Side-chain edits in a minibinder against a nucleotidyltransferase family protein

The target was a nucleotidyltransferase family protein from Pseudomonadota.

Target sequence: MSNLAEQIREALAMFARNGTEPALIGGLAVVAHQVVRATKDVDFLVEAEAADKVHGALLNLGYQCLYRSEDAANYVRAAEGLDLLYAHRPLARRLLAQASARETPMGHMRIISVEGLIGFKLQGFVNDATRTRDVDDIRALLKIHRASLNMDELREYFALFDKPELLNELFG

Starting binder sequence: DEITVTIEQTKGWIILEFEKDGEFVALLAYKLNKPDEFWFAGDVDPALEKQIIKAARKAAKEKGLSLDELDEAFKAIGFDLDNQ

Co-folded model of the target and the binder:
């Protein structure tokens, strides 16, 4: 029996036992920011230094590692997926440190900021233009959070990925 | 095969998970007394909306939960309740 809430709680307990404080990212972070979203994948941003410890802990929980690199790892257990992004670079480390702690249905957890989530999804789309779902997520986040977004931060991210005109296009 | 529902209440949240044929369909979580504060994750086509609402209402009734709050949560996520 699959249970997404229990999968997330189990992962959070694992991170806590290993002294690691992740941030929720990906499709569930979109959900956490009030966007209705088709996803069952669980995605976390973690400090790069935790990679080996968390890898071992996920194997002990019965996950199989499908892929692991310096930057990311993908795990599966039956129909359950869990993916990690490792925060190596200063921007990712800043976004991990700035993630907001929230009380959620699955307990207390940190969630990446709306601006950071948009930045990660922009990176994903720039790296693979077939990821049209990332663009859809960005549009939804911009629409819902328009009044509260830090536009200077967003412009910085879009300029960083050589897409300065795209931000205005996605609003519209 | 019929949609199955598990319901959990924890720390002021109501969490419903929906499955069909042992496979994840959707998760709906809403806050008691604030059903516009919600999480909804799932790939739900219109054909499943009615089944999900029906299953959720049956399970909620069995657990003694407010059907009005459940309906408000479904409205907040954009489900059409006209056929209830």
């Amino acid at each position: 029996m699959s249970n997404l809430a229990e999968q997330i709680r189990e992962a959070l307990a694992m991170f806590a036992r290993n002294g690691t404080e992740p941030a929720l990212i990906g499709g569930l972070a979109v959900v956490a920011h009030q966007v209705v979203r088709a996803t069952k994948d669980v995605d976390f941003l973690v400090e790069a230094e935790a990679a080996d410890k968390v890898h071992g802990a996920l194997l002990n929980l019965g996950y199989q590692c499908l892929y692991r690199s310096e930057d990311a790892a993908n795990y599966v257990r039956a129909a359950e997926g869990l993916d990690l992004l490792y925060a190596h670079r200063p921007l990712a480390r800043r976004l991990l440190a700035q993630a907001s702690a929230r009380e959620t249905p699955m307990g207390h957890m940190r969630i990446i900021s709306v601006e950071g989530l948009i930045g990660f999804k922009l990176q994903g789309f720039v790296n693979d233009a077939t990821r049209t779902r990332d663009v859809d997520d960005i549009r939804a986040l911009l629409k819902i959070h328009r009044a509260s977004l830090n536009m200077d931060e967003l412009r910085e991210y879009f300029a960083l990925f050589d897409k300065p005109e795209l931000l205005n296009e996605l609003f519209g | 095969d019929e949609i199955t529902v598990t319901i959990e209440q924890t720390k002021g949240w109501i969490i419903l998970e929906f499955e069909k044929d042992g496979e994840f369909v959707a998760l709906l979580a809403y806050k008691l007394n604030k059903p516009d504060e919600f999480w909804f994750a799932g790939d739900v086509d219109p054909a499943l909306e009615k089944q999900i609402i029906k299953a959720a209402r049956k399970a909620a009734k069995e657990k003694g939960l407010s059907l009005d709050e459940l309906d408000e949560a479904f409205k907040a996520i954009g489900f059409d309740l006209d056929n209830q």

All structures and binding outcomes described here were computational predictions, and none was measured.

Candidate 1, I14->V/I77->A, was predicted to be neutral relative to the starting design, which remained the parent. Binder position 14 made no lasting target contact with either side chain. In the binder's second helix, I77 had rested against target V36, and alanine only grazed it, suggesting that this hydrophobic contact contributed little.

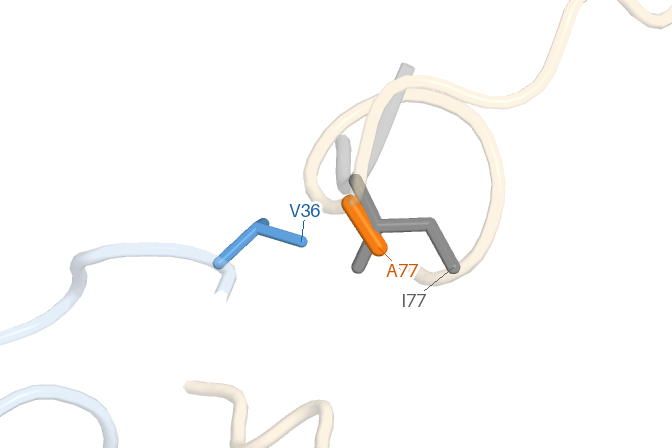
The I77->A edit beside target V36, with the old side chain in gray, the new one in orange and the target in blue. In every panel, a dashed line is a polar contact in that particular model; the description keeps to bonds found in a majority of the models.

Candidate 2, F24->H, scored above the parent and replaced it. In the binder's third strand, phenylalanine had lain against target L4 and K40, whereas the smaller, more polar histidine packed only against L4. Elsewhere, binder I15 gained contact with target A5, and binder A41 with target V31, so the benefit may have come from a better fit of the surrounding sheet.

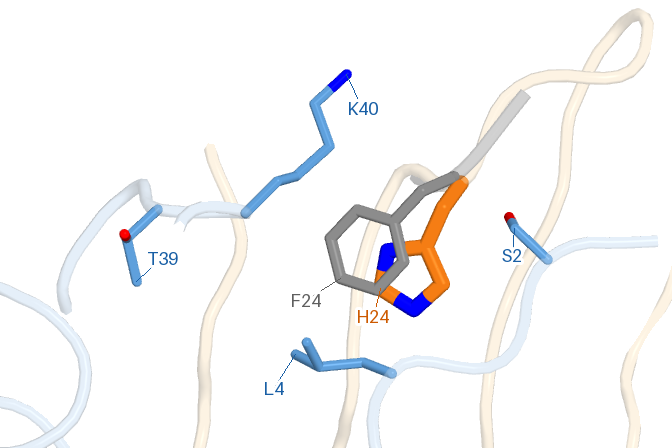
The F24->H edit with target S2, L4, T39 and K40.

Candidate 3, K11->T/L27->F, came out ahead in the prediction and became the parent. Binder loop residue K11 had brushed target E103, while threonine made no persistent contact. In the third strand, leucine had touched target L4, and the broader phenylalanine covered both L4 and A5, although binder H24 lost its contact with L4. Wider hydrophobic coverage was a plausible cause, but this comparison did not separate the edits.

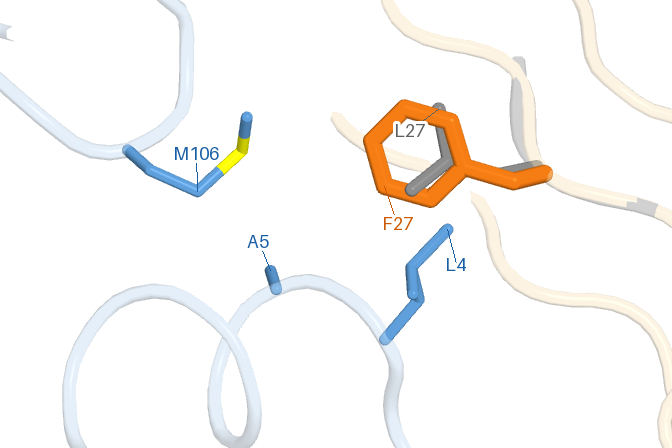
The L27->F edit with target L4, A5 and M106.

Candidate 4, A41->V, was predicted to impair binding and was not kept. Alanine in the binder's fourth strand had sat just within reach of target L28, V31, R37 and T39. Valine settled against V31, but binder E17 stopped packing against target L4. The branched side chain may have been too bulky for this space.

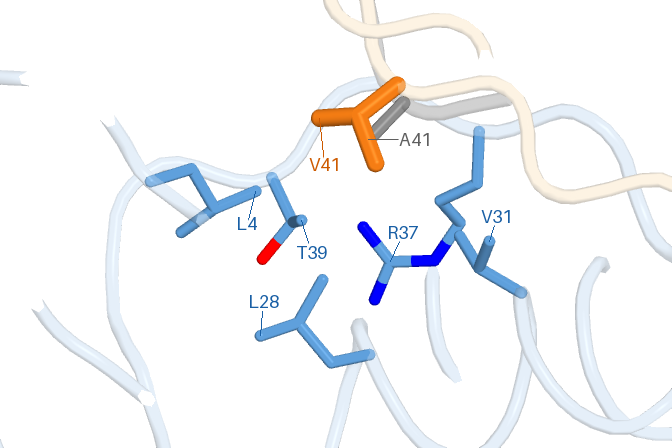
The A41->V edit with target L4, L28, V31, R37 and T39.

Candidate 5, E17->L, scored far below the parent and was discarded. Glutamate in the binder's second strand had contacted target N3 and L4 and hydrogen-bonded to the backbone of L4 and A5. Leucine held no stable contact, and binder E19 and F27 lost their packing against target M1 and L4, respectively. A carboxylate can accept hydrogen bonds from the exposed amides at the start of a helix, which probably explained why leucine was a poor substitute.

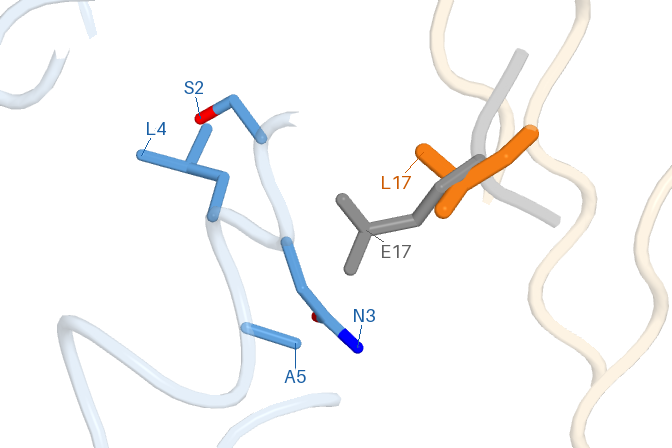
The E17->L edit with target S2, N3, L4 and A5.

Candidate 6, A41->M, was predicted to be strongly deleterious and was dropped. Methionine reached further than alanine, pressing against target L4, L28, V31 and T39, but binder E17 lost its packing against target L4 and its hydrogen bonds to the L4 and A5 backbone. As with valine, added bulk here appeared to disturb a more valuable interaction nearby.

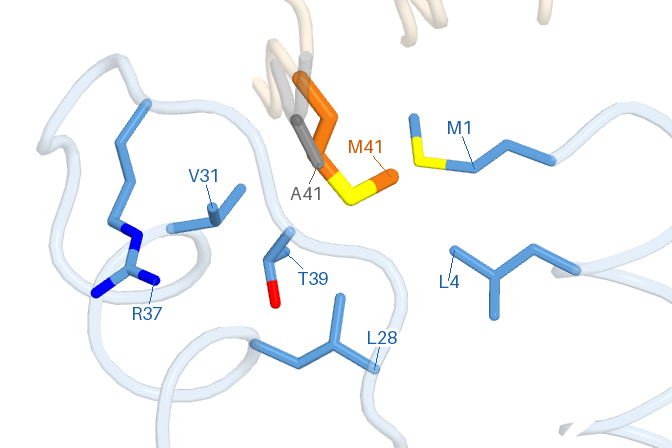
The A41->M edit with target M1, L4, L28, V31, R37 and T39.

Candidate 7, F27->V/W39->S, came out far behind in the prediction, leaving the parent unchanged. In the binder's fourth strand, W39 had occupied a largely hydrophobic site formed by target L24, V31, A32, T104, P105, M106 and I111, while binder F27 had covered target L4 and A5. With both rings removed, the binder could not be placed reliably on the target. Lost hydrophobic burial was a likely cause, though each edit's share was unknown.

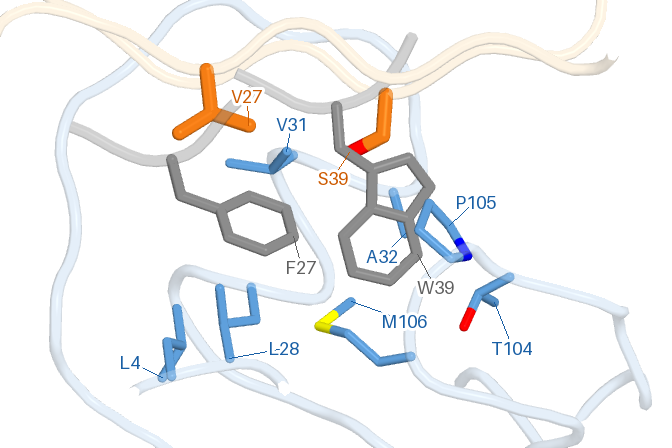
The F27->V/W39->S edits with target residues including L4, V31, A32, P105 and M106.

Candidate 8, H24->F/A47->E, scored about level with the parent and was not carried forward. Binder H24 had formed a backbone hydrogen bond with target K40, and phenylalanine packed against K40 instead. Position 47, in the binder's first helix, made no sustained contact before or after. The earlier advantage of histidine may have depended on its neighbors, although the second edit could have masked a difference.

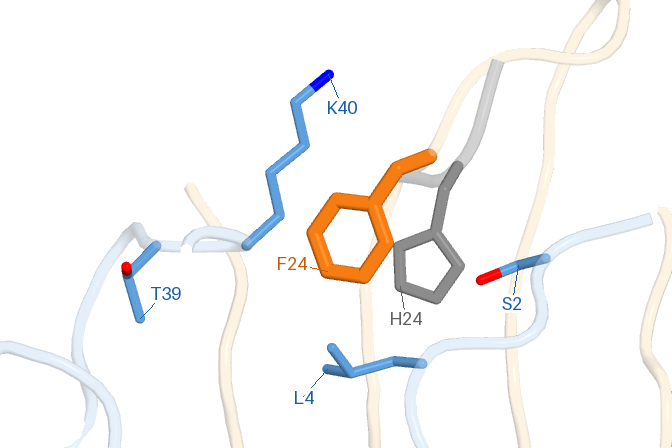
The H24->F edit with target S2, L4, T39 and K40.

Candidate 9, F38->Y, was predicted to be neutral, and the parent was retained. In the binder's fourth strand, F38 had hydrogen-bonded to target Q34 through its own backbone. Tyrosine lay against Q34 and bonded to that residue's backbone, while binder E19 lost contact with target M1. Either aromatic residue seemed acceptable here.

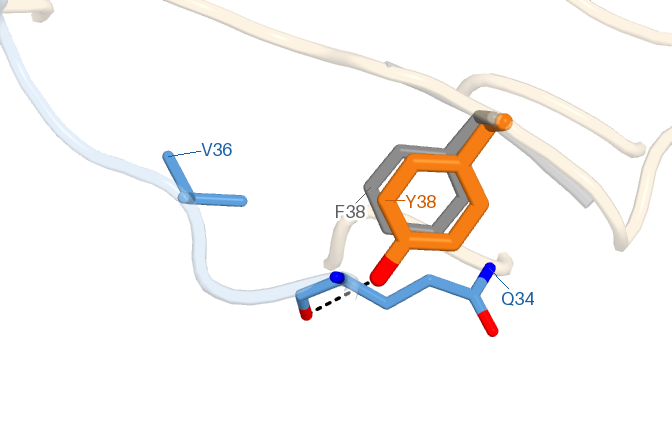
The F38->Y edit with target Q34 and V36.

Candidate 10, W13->S/F27->I, was predicted to impair binding severely and was rejected. In the binder's second strand, W13 had hydrogen-bonded to target E103 and lain across T104 and P105, of which serine retained only P105. Isoleucine at binder position 27 touched target L4 and M106 in place of L4 and A5. Binder I15 and E17 also lost packing against target P105 and L4, respectively, and new contacts from binder H24, A29 and K31 evidently did not compensate. The loss could not be assigned to either edit alone.

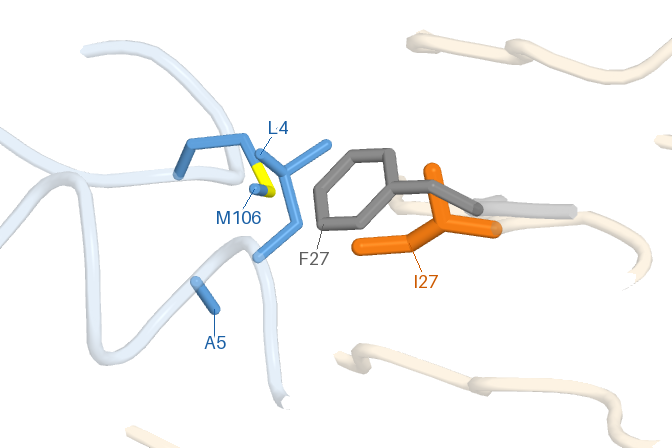
The F27->I edit with target L4, A5 and M106.

Candidate 11, F27->L, scored below the parent, so phenylalanine stayed. Leucine kept the contact with target L4 but not that with A5. This reversion isolated binder position 27 and supported the inference that the aromatic ring, by spanning both target residues, had contributed to the gain in candidate 3.

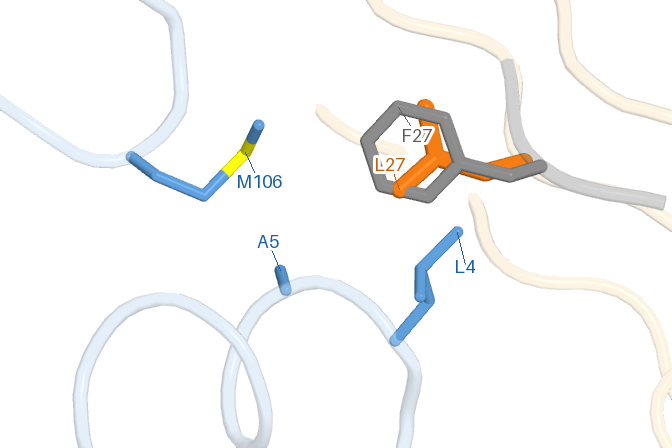
The F27->L edit with target L4, A5 and M106.

Candidate 12, D36->L, came out behind in the prediction and was set aside. Aspartate in this binder loop had only skimmed target Q34, and leucine found no regular partner. Binder K31 gained a salt bridge with target E103, while binder E19 lost contact with target M1. These changes did not clearly explain the result.

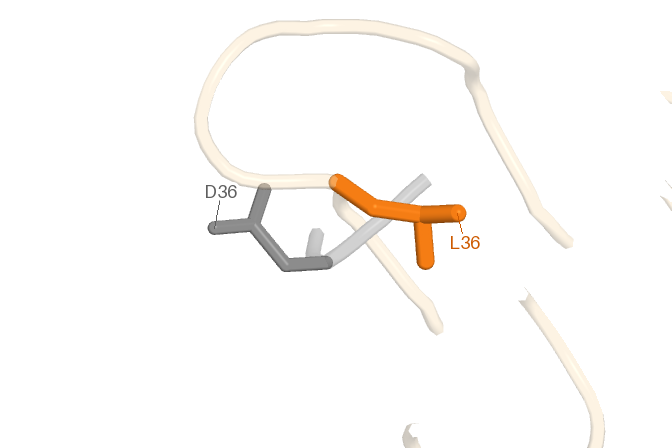
The D36->L edit, with no target residue near enough to be drawn.

Candidate 13, W13->K, was predicted to be highly deleterious and was not adopted. Tryptophan had engaged target E103, T104 and P105, whereas lysine yielded no dependable model of the complex. Although lysine could in principle pair with E103, it lacks a flat ring to cover T104 and P105. Together with the serine variant, this suggested a need for a broad aromatic surface.

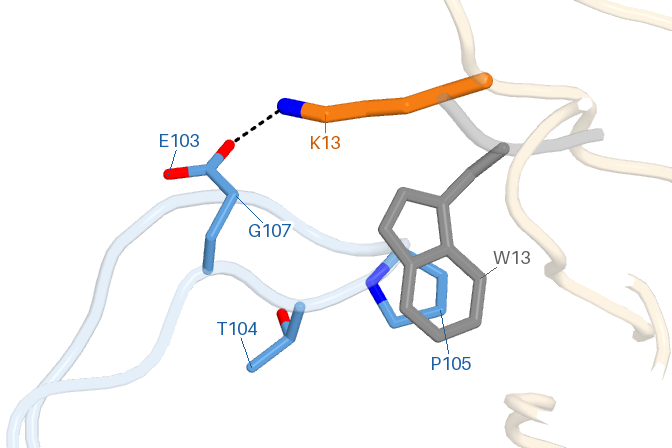
The W13->K edit with target E103, T104, P105 and G107.

Candidate 14, W39->Y, scored far below the parent and was discarded. Tyrosine preserved contacts with target A32, T104 and P105 but lost those with L24, V31, M106 and I111, and binder W13 no longer rested on target T104. The smaller, hydroxyl-bearing ring apparently could not fill this hydrophobic site as the indole had.

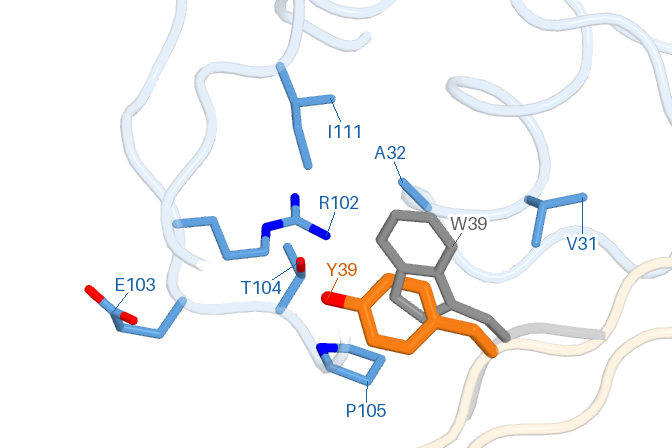
The W39->Y edit with target residues including V31, A32, T104, P105 and I111.

Candidate 15, D82->S, left predicted binding essentially unchanged, and the parent stood. Neither aspartate nor serine, in a loop near the binder's C terminus, made a lasting target contact, consistent with this charge mattering little to the interface.

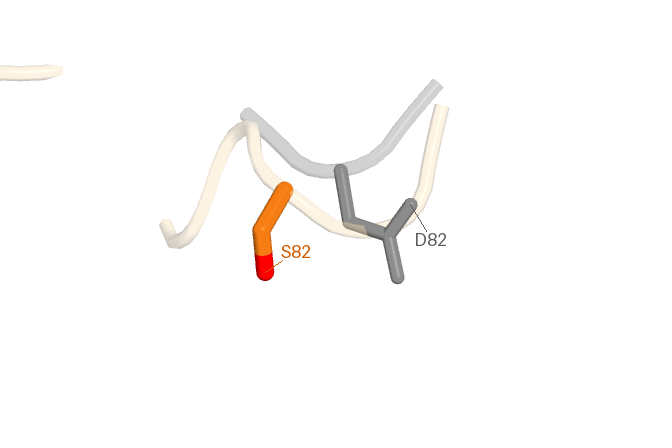
The D82->S edit, with no target residue close enough to appear.

Candidate 16, I15->M, came out far behind in the prediction and was dropped. Isoleucine in the binder's second strand had bridged target A5 and P105, whereas methionine touched only P105. Binder E17 and F27 both lost their packing against target L4. The compact, branched isoleucine probably fitted between the two target segments better than the longer, flexible methionine.

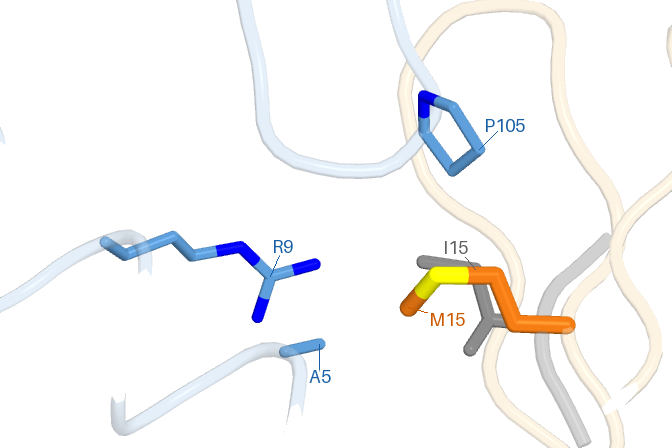
The I15->M edit with target A5, R9 and P105.

Candidate 17, E17->L/I77->F, was predicted to impair binding greatly and was not kept. Binder L17 touched target N3 but lacked glutamate's hydrogen bonds to the L4 and A5 backbone, and binder F77 only glanced off target V36, where isoleucine had packed. Binder E19 and F27 again lost contact with target M1 and L4, respectively. Since E17->L alone had been strongly deleterious, it was probably sufficient to explain the result.

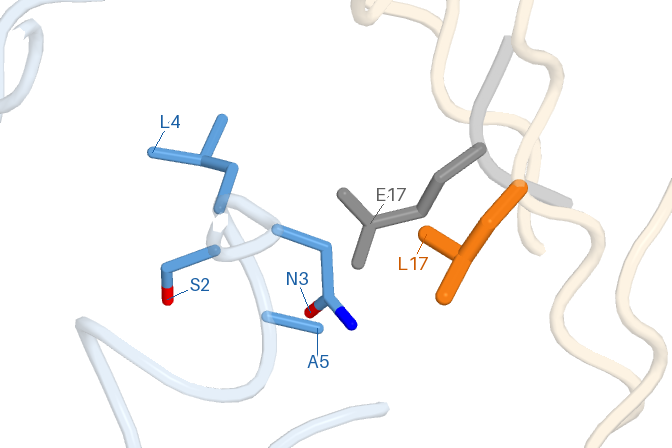
The E17->L edit in candidate 17, with target S2, N3, L4 and A5.

The best design overall was candidate 3, which carried K11->T/F24->H/L27->F. It scored far above the starting design, and its interface was predicted with confidence.

Final binder sequence: DEITVTIEQTTGWIILEFEKDGEHVAFLAYKLNKPDEFWFAGDVDPALEKQIIKAARKAAKEKGLSLDELDEAFKAIGFDLDNQ

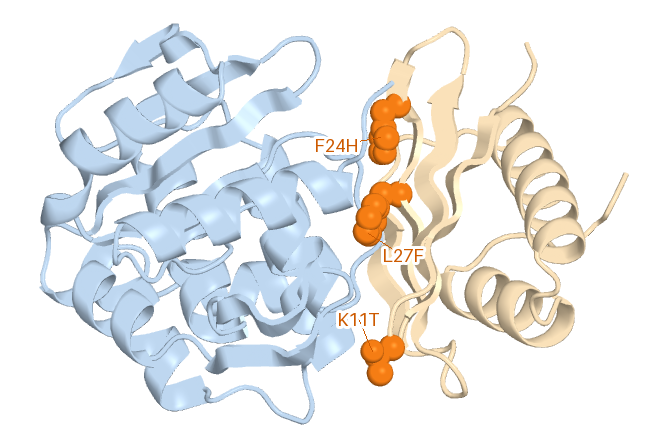
The final complex, with the target in pale blue, the binder in pale orange and the side chains changed by K11->T/F24->H/L27->F as orange spheres.

Taken together, the predictions favored a binder sheet with tryptophan at position 39 to fill the hydrophobic site around target V31 and M106, and tryptophan at 13 to lie along target E103 to P105. At the start of the target's first helix, they favored glutamate at binder position 17 for hydrogen bonds to the backbone, phenylalanine at 27 over target L4 and A5, and isoleucine at 15 between target A5 and P105. Backbone hydrogen bonds from binder H24, F38 and G42 to target K40, Q34 and R37, respectively, and a salt bridge from binder E8 to target R9 accompanied this core. Histidine at binder position 24 was preferred in the starting background, while positions 38, 77 and 82 tolerated tyrosine, alanine and serine, respectively. The predictions disfavored shrinking the core aromatic residues, replacing binder E17 or D36 with leucine, lengthening binder I15, and enlarging binder A41, where added packing came at the expense of the contacts made by E17.